Mutating a minibinder against the head tail connector

The binder covered a largely helical surface of the head tail connector, together with neighbouring loops, where nonpolar side chains lay among glutamines, threonines and arginines. All structures and binding outcomes described here came from computational prediction, not from measurement.

Target sequence: MATEIQIAACKAYMRVDGDEDDELIGQLCDAAAGYLSAAGAERGKDGSARAAQYDLALWALTLHYYDHRDAVGTEAPLPLGVRPIITQLKLTRPTQT

Starting binder sequence: SDELEKFDDEEDAVAKAIAKVKSKKEALKLVEKLVKKFDKVIAKKKKKNGGKLSKKDKRVLKLFKQNAQSLSFMVEQLFPNQ

Structure prediction before any mutation:
């Protein structure tokens, strides 16, 4: 579940000023996080460079969903710019098993 | 734009190259080379469109700047002591 802090960060990235879409933005952020998890793009520790990479992808995908409600939860192609970040996260994935 | 769409592939190639180099200096050079290449494409797009970017191209520029920042974060993850 998206936190108030995560919603605020998404809103800052998306340039959304009001609170009327907070529940929607939280749901879209959860969908984007689910997509990234399924793609093997794990966030990592708060404050790390990996978390910063992940957050860029998360915010970009959340914005894409906000602008294109029909894309949420689909296997449609990723918006331009998001796939390279996922590739980077996968290339640096810790092998801890 | 077709030219900008190819940059996702270019960024993937740069990320793979960064994963293979042995120093932060080499990794940052790869990021810089990619950024310079993007800057040339953006400048060409501006000339073609009367000195300004279309709404679509402005969005792509924003995403590219984020991808360059993401590559820099990847470099920091791989070379944290340099």
């Amino acid at each position: 579940m998206a936190t108030e802090i995560q919603i605020a960060a998404c809103k800052a990235y998306m340039r959304v000023d009001g609170d009327e879409d907070d529940e929607l933005i939280g749901q879209l952020c959860d969908a984007a996080a689910g997509y990234l998890s399924a793609a093997g793009a794990e966030r990592g520790k708060d404050g790390s460079a990996r978390a910063a990479q992940y957050d860029l992808a998360l915010w970009a995908l959340t914005l894409h969903y906000y602008d294109h409600r029909d894309a949420v939860g689909t296997e449609a192609p990723l918006p331009l710019g998001v796939r390279p970040i996922i590739t980077q996260l996968k290339l640096t994935r810790p092998t801890q098993t | 734009s077709d030219e900008l769409e190819k940059f996702d592939d270019e960024e993937d190639a740069v990320a793979k190259a960064i994963a293979k180099v042995k120093s932060k200096k080499e990794a940052l050079k790869l990021v810089e080379k990619l950024v310079k290449k993007f800057d040339k494409v953006i400048a060409k797009k501006k000339k073609k469109n009367g000195g300004k970017l279309s709404k679509k191209d402005k969005r792509v520029l924003k995403l590219f700047k984020q991808n360059a920042q993401s590559l820099s974060f990847m470099v920091e993850q791989l070379f944290p002591n340099q």

The 82-residue binder faced the target with helices 1 and 3. Each variant was made from, and compared with, the best design up to that point, called the parent.

Variant 1. A15->V changed an alanine in binder helix 1 that only grazed target Q88 and L91. Predicted binding improved over the starting design. The valine rested against target T87 and Q88, and binder D12 gained contact with target R83 and P84. The branched side chain probably filled space that a methyl group had left open. This variant became the parent.

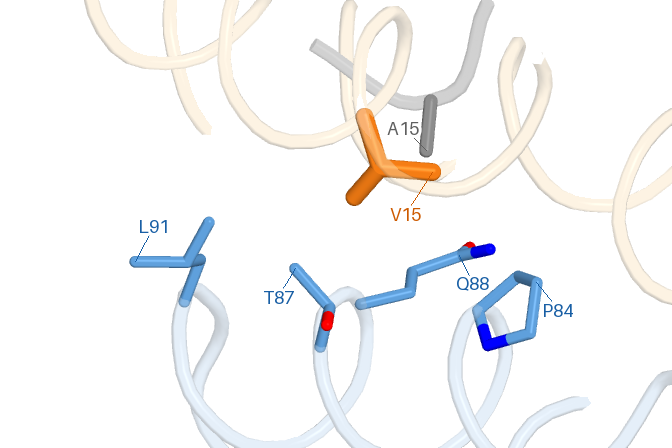
A15->V beside target P84, T87, Q88 and L91, with the old side chain gray, the new one orange and target residues blue. Only one of the repeated predictions is pictured each time, with dashes for its possible hydrogen bonds; the description keeps to bonds found in a majority of the models.

Variant 2. V60->T/Q66->T altered binder helix 3, where V60 touched target L80 and Q66 touched target L56. With both threonines in place, modelled binding was stronger than for the parent. T60 kept the L80 contact, while T66 met target Q53 as well as L56. A compact side chain may have fitted well at position 66, although neither mutation was tested alone. Both were carried forward.

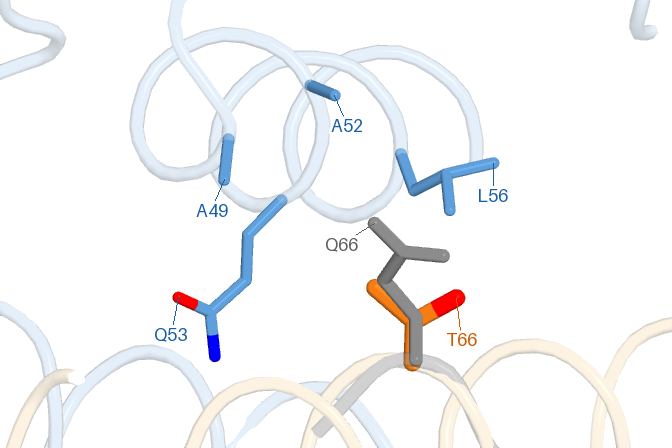
Q66->T with target A49, A52, Q53 and L56.

Variant 3. R59->T shortened a helix 3 arginine that lay against target Y13 and L63, close to the like charge of target R15. The calculations indicated that this disfavored complex formation. Threonine made no lasting contact with the target, and binder L63 lost touch with target A60 and I85. The arginine's reach was apparently worth more than any repulsion it brought. The parent was kept.

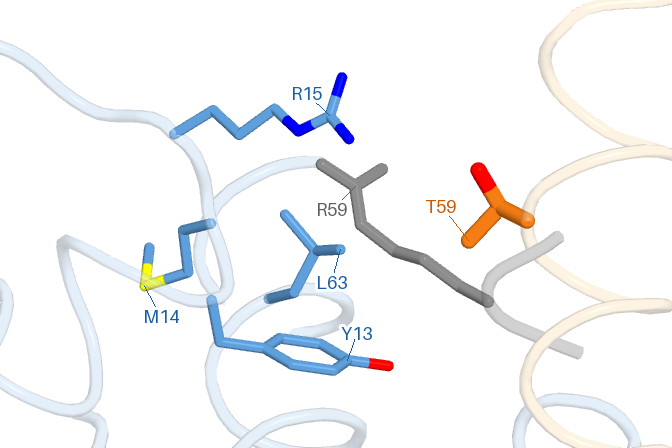
R59->T with target Y13, M14, R15 and L63.

Variant 4. N67->Q lengthened a helix 3 asparagine that hydrogen-bonded to target Q53 and Q88 and sat against target P84 and I85. The prediction was a worse binder. Glutamine kept these interactions and added a hydrogen bond to the P84 backbone, but binder K62 lost target L56, and binder L63 lost target A60 and I85. The extra methylene may have nudged the helix away from its nonpolar contacts. N67 stayed.

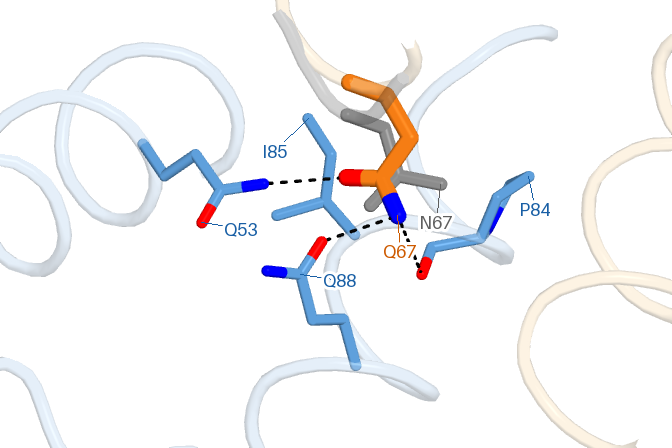
N67->Q with target Q53, P84, I85 and Q88.

Variant 5. D12->V/S70->G changed both binding helices. Binder D12 touched target R83 and P84, forming a salt bridge with R83 and a hydrogen bond with target T87, while binder S70 hydrogen-bonded to target Q53 and Q88. Computed binding was much weaker. Valine retained only the nonpolar contacts, glycine scarcely reached either glutamine, and binder F64 lost target L80. The pair may have shifted how the helices were seated, but the cost could not be assigned to either mutation. Both were dropped.

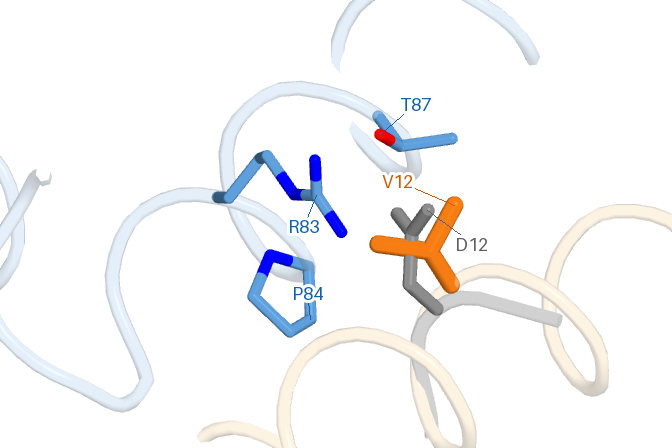
D12->V with target R83, P84 and T87.

Variant 6. R59->Y put an aromatic ring in place of the binder arginine that reached target Y13 and L63 near R15. The variant's predicted grip was far looser than the parent's. No reliable binding arrangement emerged, so new contacts could not be read. Together with the threonine result, this suggested that the site suited a long, flexible side chain better than a short or rigid one. The parent stood.

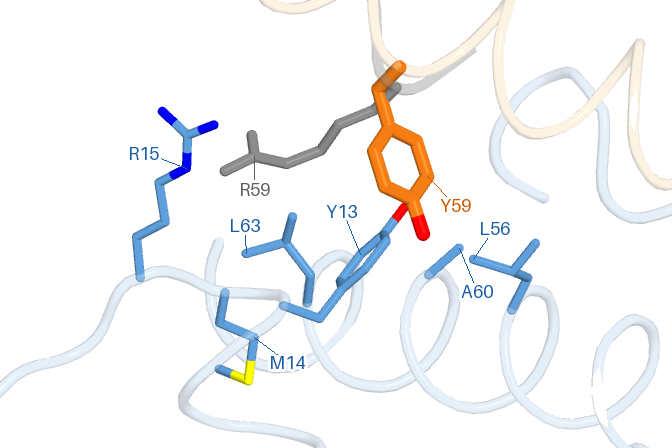
R59->Y, laid onto the parent's pose, with target Y13, M14, R15, L56, A60 and L63.

Variant 7. In D8->Y/V15->L/R59->M/F64->Y, the old binder D8 touched target L80 and P84, hydrogen-bonded to the G81 backbone and formed a salt bridge with R83. Binder V15 met target T87 and Q88, R59 met target Y13 and L63, and F64 covered target L80 and G81. Predicted binding deteriorated sharply, and the binder's position became uncertain. Added bulk around the L80 loop or loss of the aspartate's polar links could have contributed, but no mutation was isolated. None was retained.

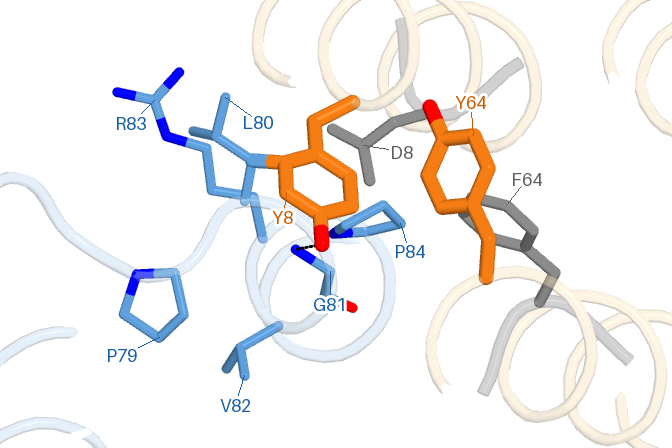
D8->Y and F64->Y with target P79, L80, G81, V82, R83 and P84.

Variant 8. M74->I replaced a methionine late in binder helix 3 that lay across target Q88, L91 and T92. With isoleucine there, modelled binding was far weaker. It still met Q88 and T92 but missed L91, and binder Q77 lost its hydrogen bond to the backbone of target R93. A shorter chain, branched next to the backbone, probably could not follow this surface as methionine had. M74 was kept.

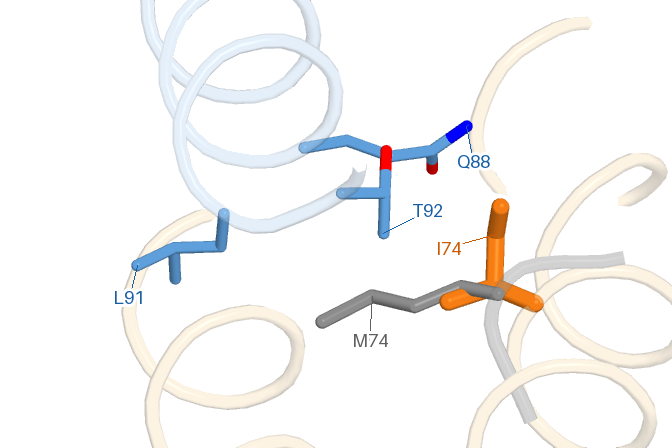
M74->I with target Q88, L91 and T92.

Variant 9. S70->E exchanged the small binder serine, hydrogen-bonded to target Q53 and Q88, for a longer, charged residue. The calculations indicated that this strongly disfavored complex formation, and they gave no dependable placement of the binder. The space between the glutamines was probably too tight for glutamate, whose charge would also be costly to bury. The mutation was discarded.

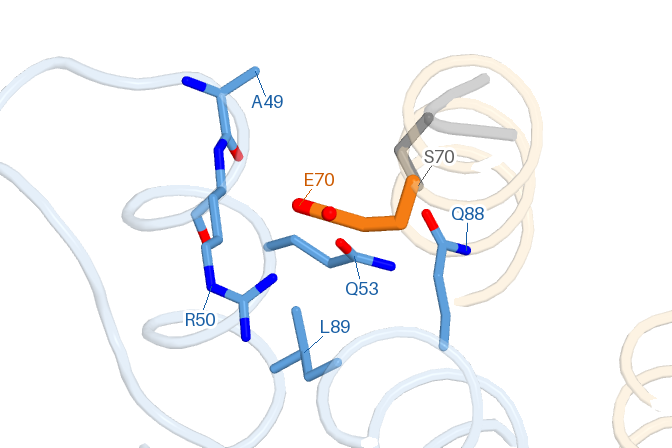
S70->E, laid onto the parent's pose, with target A49, R50, Q53, Q88 and L89.

Variant 10. L4->E/R59->Y/K62->R/N67->H involved binder L4, which just brushed target L80; R59, against target Y13 and L63; K62, against target L56; and N67, bonded to target Q53 and Q88 beside P84 and I85. The result was predicted to be a much worse binder, with no well-defined complex. R59->Y had been very damaging alone and could have accounted for this, so little was learned about the other mutations. The parent was unchanged.

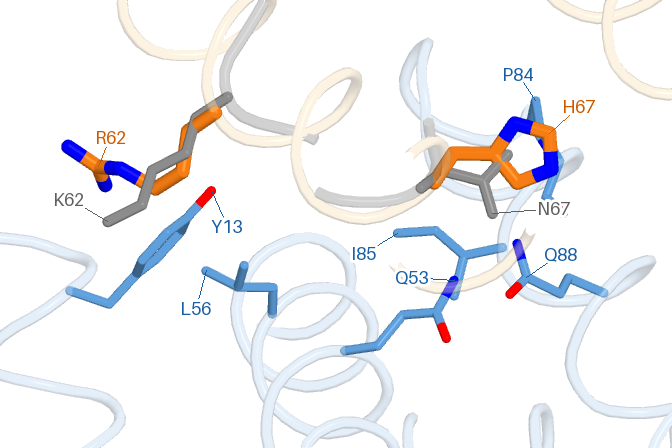
N67->H and K62->R, laid onto the parent's pose, with target Y13, Q53, L56, P84, I85 and Q88.

Variant 11. L63->E/F64->Y changed neighbours in binder helix 3. The leucine nestled among target L56, A60, G81 and I85, and the phenylalanine covered target L80 and G81. Computed binding was far weaker, and the binder could not be placed with confidence. A carboxylate in the leucine's nonpolar surroundings was a plausible cause, though the tyrosine's hydroxyl may also have interfered. Neither mutation went forward.

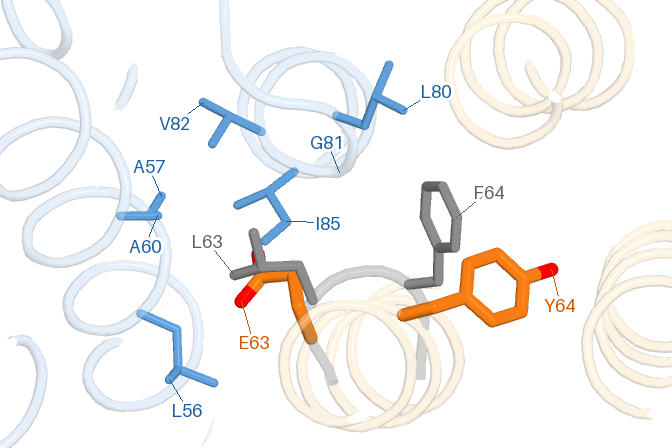
L63->E and F64->Y, laid onto the parent's pose, with target L56, A57, A60, L80, G81, V82 and I85.

Variant 12. M74->K substituted lysine for the binder methionine spanning target Q88, L91 and T92. The modelled grip was much looser than before, and no trustworthy bound structure was obtained. Lysine offered similar length and flexibility, but presumably brought a charge to a patch with nothing to neutralize it. Given the isoleucine result, the position seemed to need both reach and nonpolar character. Methionine remained.

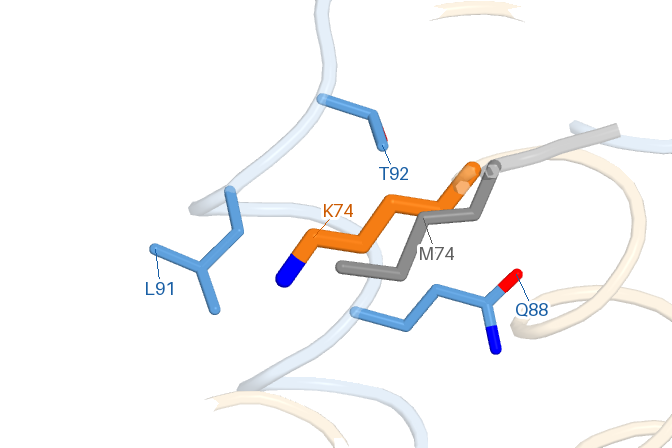
M74->K, laid onto the parent's pose, with target Q88, L91 and T92.

Variant 13. K55->L replaced a lysine in binder helix 3 that lay against target R15, bringing positive charges together. Predicted binding improved over the parent. Leucine kept the R15 contact, while binder R59 no longer sat close to that charge and gained a hydrogen bond to the backbone of target M14. Relief of repulsion, with nonpolar contact preserved, was the likely reason. This variant became the parent.

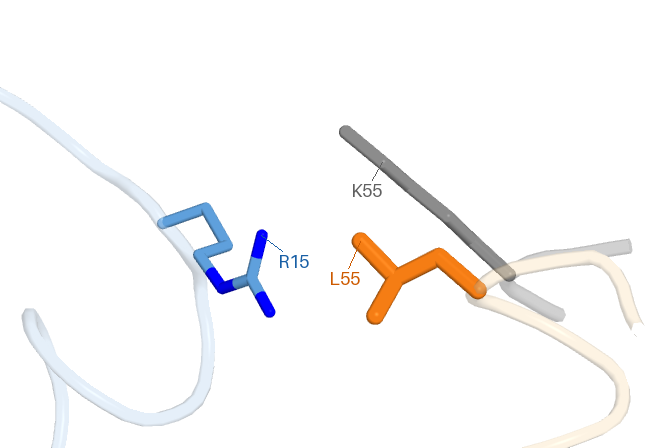
K55->L with target R15.

Variant 14. D9->N/E11->A/D12->I/F38->L mainly affected binder helix 1. D9 and D12 formed salt bridges with target R83, E11 and D12 touched target P84, and D12 hydrogen-bonded to target T87. F38, in binder helix 2, had no persistent target contact. With these mutations in place, computed binding was stronger. N9 hydrogen-bonded to R83, A11 still met P84, I12 lay against R83 and P84, and L38 stayed off the interface. Binder N67 gained a hydrogen bond to the P84 backbone and binder L71 met target Q88, although binder S70 lost its side-chain hydrogen bonds. Less charge around the proline may have helped, but no single mutation could be credited. Loss of the D12 salt bridge alone now seemed an unlikely explanation for variant 5. The whole set was carried forward.

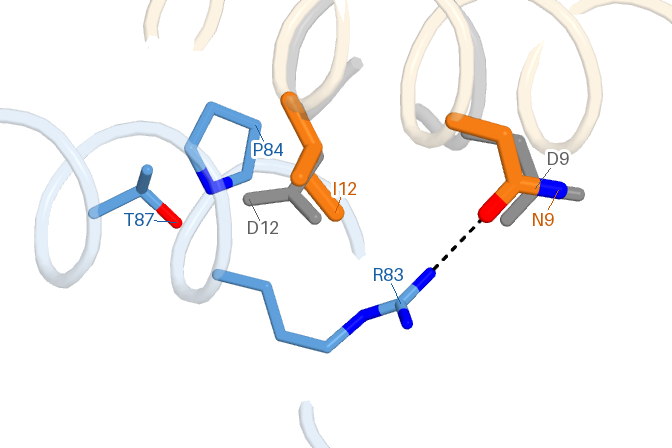
D12->I and D9->N with target R83, P84 and T87.

Variant 15. S70->G removed the side chain of a binder serine that now hydrogen-bonded to target Q88 only through its backbone. The calculations indicated that this was roughly neutral toward complex formation. Glycine preserved that bond, while nearby contacts shifted: binder T66 gained target I85 as binder N67 lost it. The hydroxyl appeared dispensable in this parent, though it may have mattered in variant 5, where D12->V accompanied the same mutation. Serine was kept.

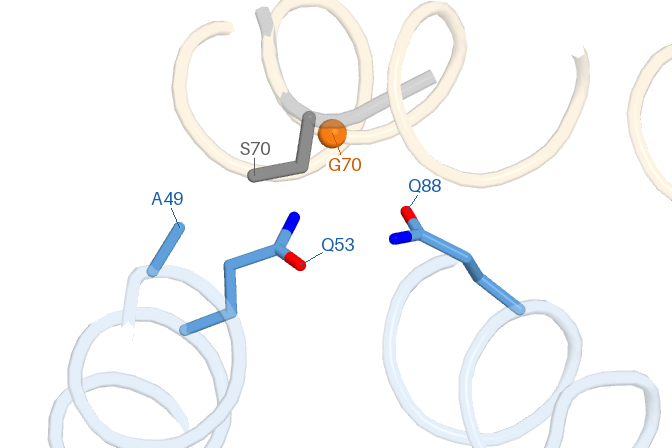
S70->G with target A49, Q53 and Q88.

Variant 16. D8->N/F64->E altered binder residues at the target's L80 loop. D8 touched target L80 and P84 and bonded to R83 and the G81 backbone, while F64 covered target L80 and G81. The prediction was a far worse binder, without a credible bound position. Asparagine would have removed the remaining salt bridge to R83, and glutamate would have set a charge against a nonpolar surface. Either could have been responsible, and both were dropped.

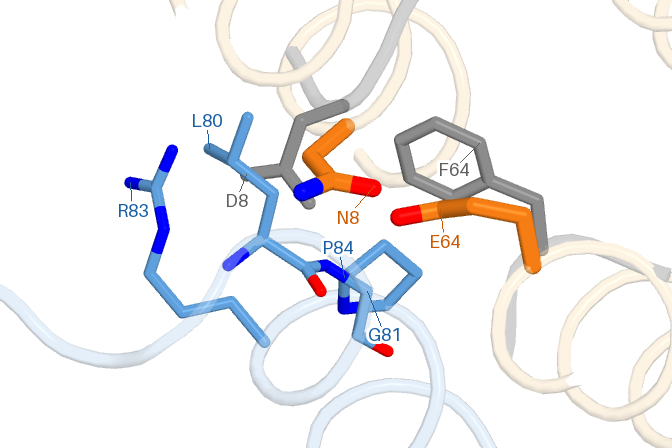
D8->N and F64->E, laid onto the parent's pose, with target L80, G81, R83 and P84.

Variant 17. E5->Q/L71->Y changed binder E5, which touched target L80, and binder L71, which touched target Q88. Computed binding was weaker. Q5 only skimmed target L80 and R83, while Y71 kept the Q88 contact. Binder L63 lost target A60, and binder N67 lost its bond to the target P84 backbone. The larger ring may have displaced helix 3, but its effect was not separated from that of E5->Q. The parent was retained.

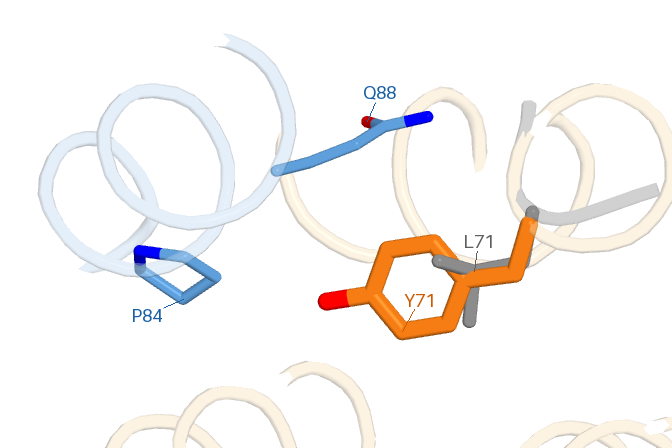
L71->Y with target P84 and Q88.

The best design overall was variant 14, carrying D9->N/E11->A/D12->I/A15->V/F38->L/K55->L/V60->T/Q66->T. It was predicted to bind far better than the starting design, with a confidently modelled interface.

Final binder sequence: SDELEKFDNEAIAVVKAIAKVKSKKEALKLVEKLVKKLDKVIAKKKKKNGGKLSLKDKRTLKLFKTNAQSLSFMVEQLFPNQ

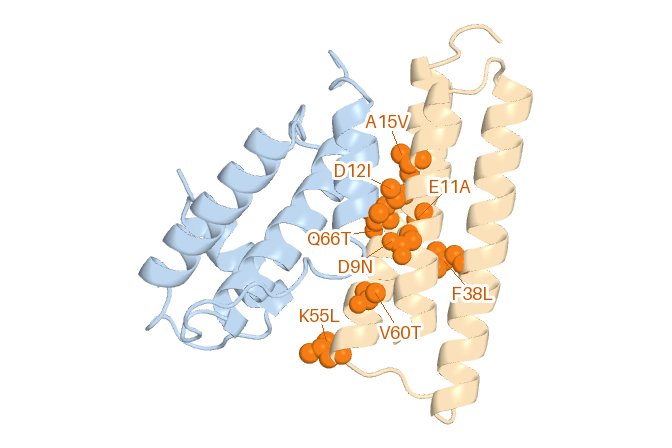
The whole final complex, with the target pale blue, the binder pale orange and side chains that differ from the start as orange spheres.

The predictions favored a closely fitted helix 3 on the binder. Its main positions took a long arginine at 59 for target Y13 and M14, a short amide at 67 between target Q53 and Q88, a small residue at 70, and a flexible, nonpolar methionine at 74 by target Q88 and T92. Leucine was preferred to lysine at 55, beside target R15. Binder L63 and F64 covered the nonpolar patch around target L56, L80 and I85, although the evidence for keeping them, as for T60 and T66, came only from combined mutations.

On helix 1, the predictions favored valine over alanine at 15, against target T87 and Q88. They also favored, as a group, neutral residues at 9, 11 and 12 around target R83 and P84, with binder D8 retained for the salt bridge. They argued against placing charge on the nonpolar patches or at position 70, shortening or stiffening the side chains at 59 and 74, and lengthening the one at 67, even when that added a hydrogen bond.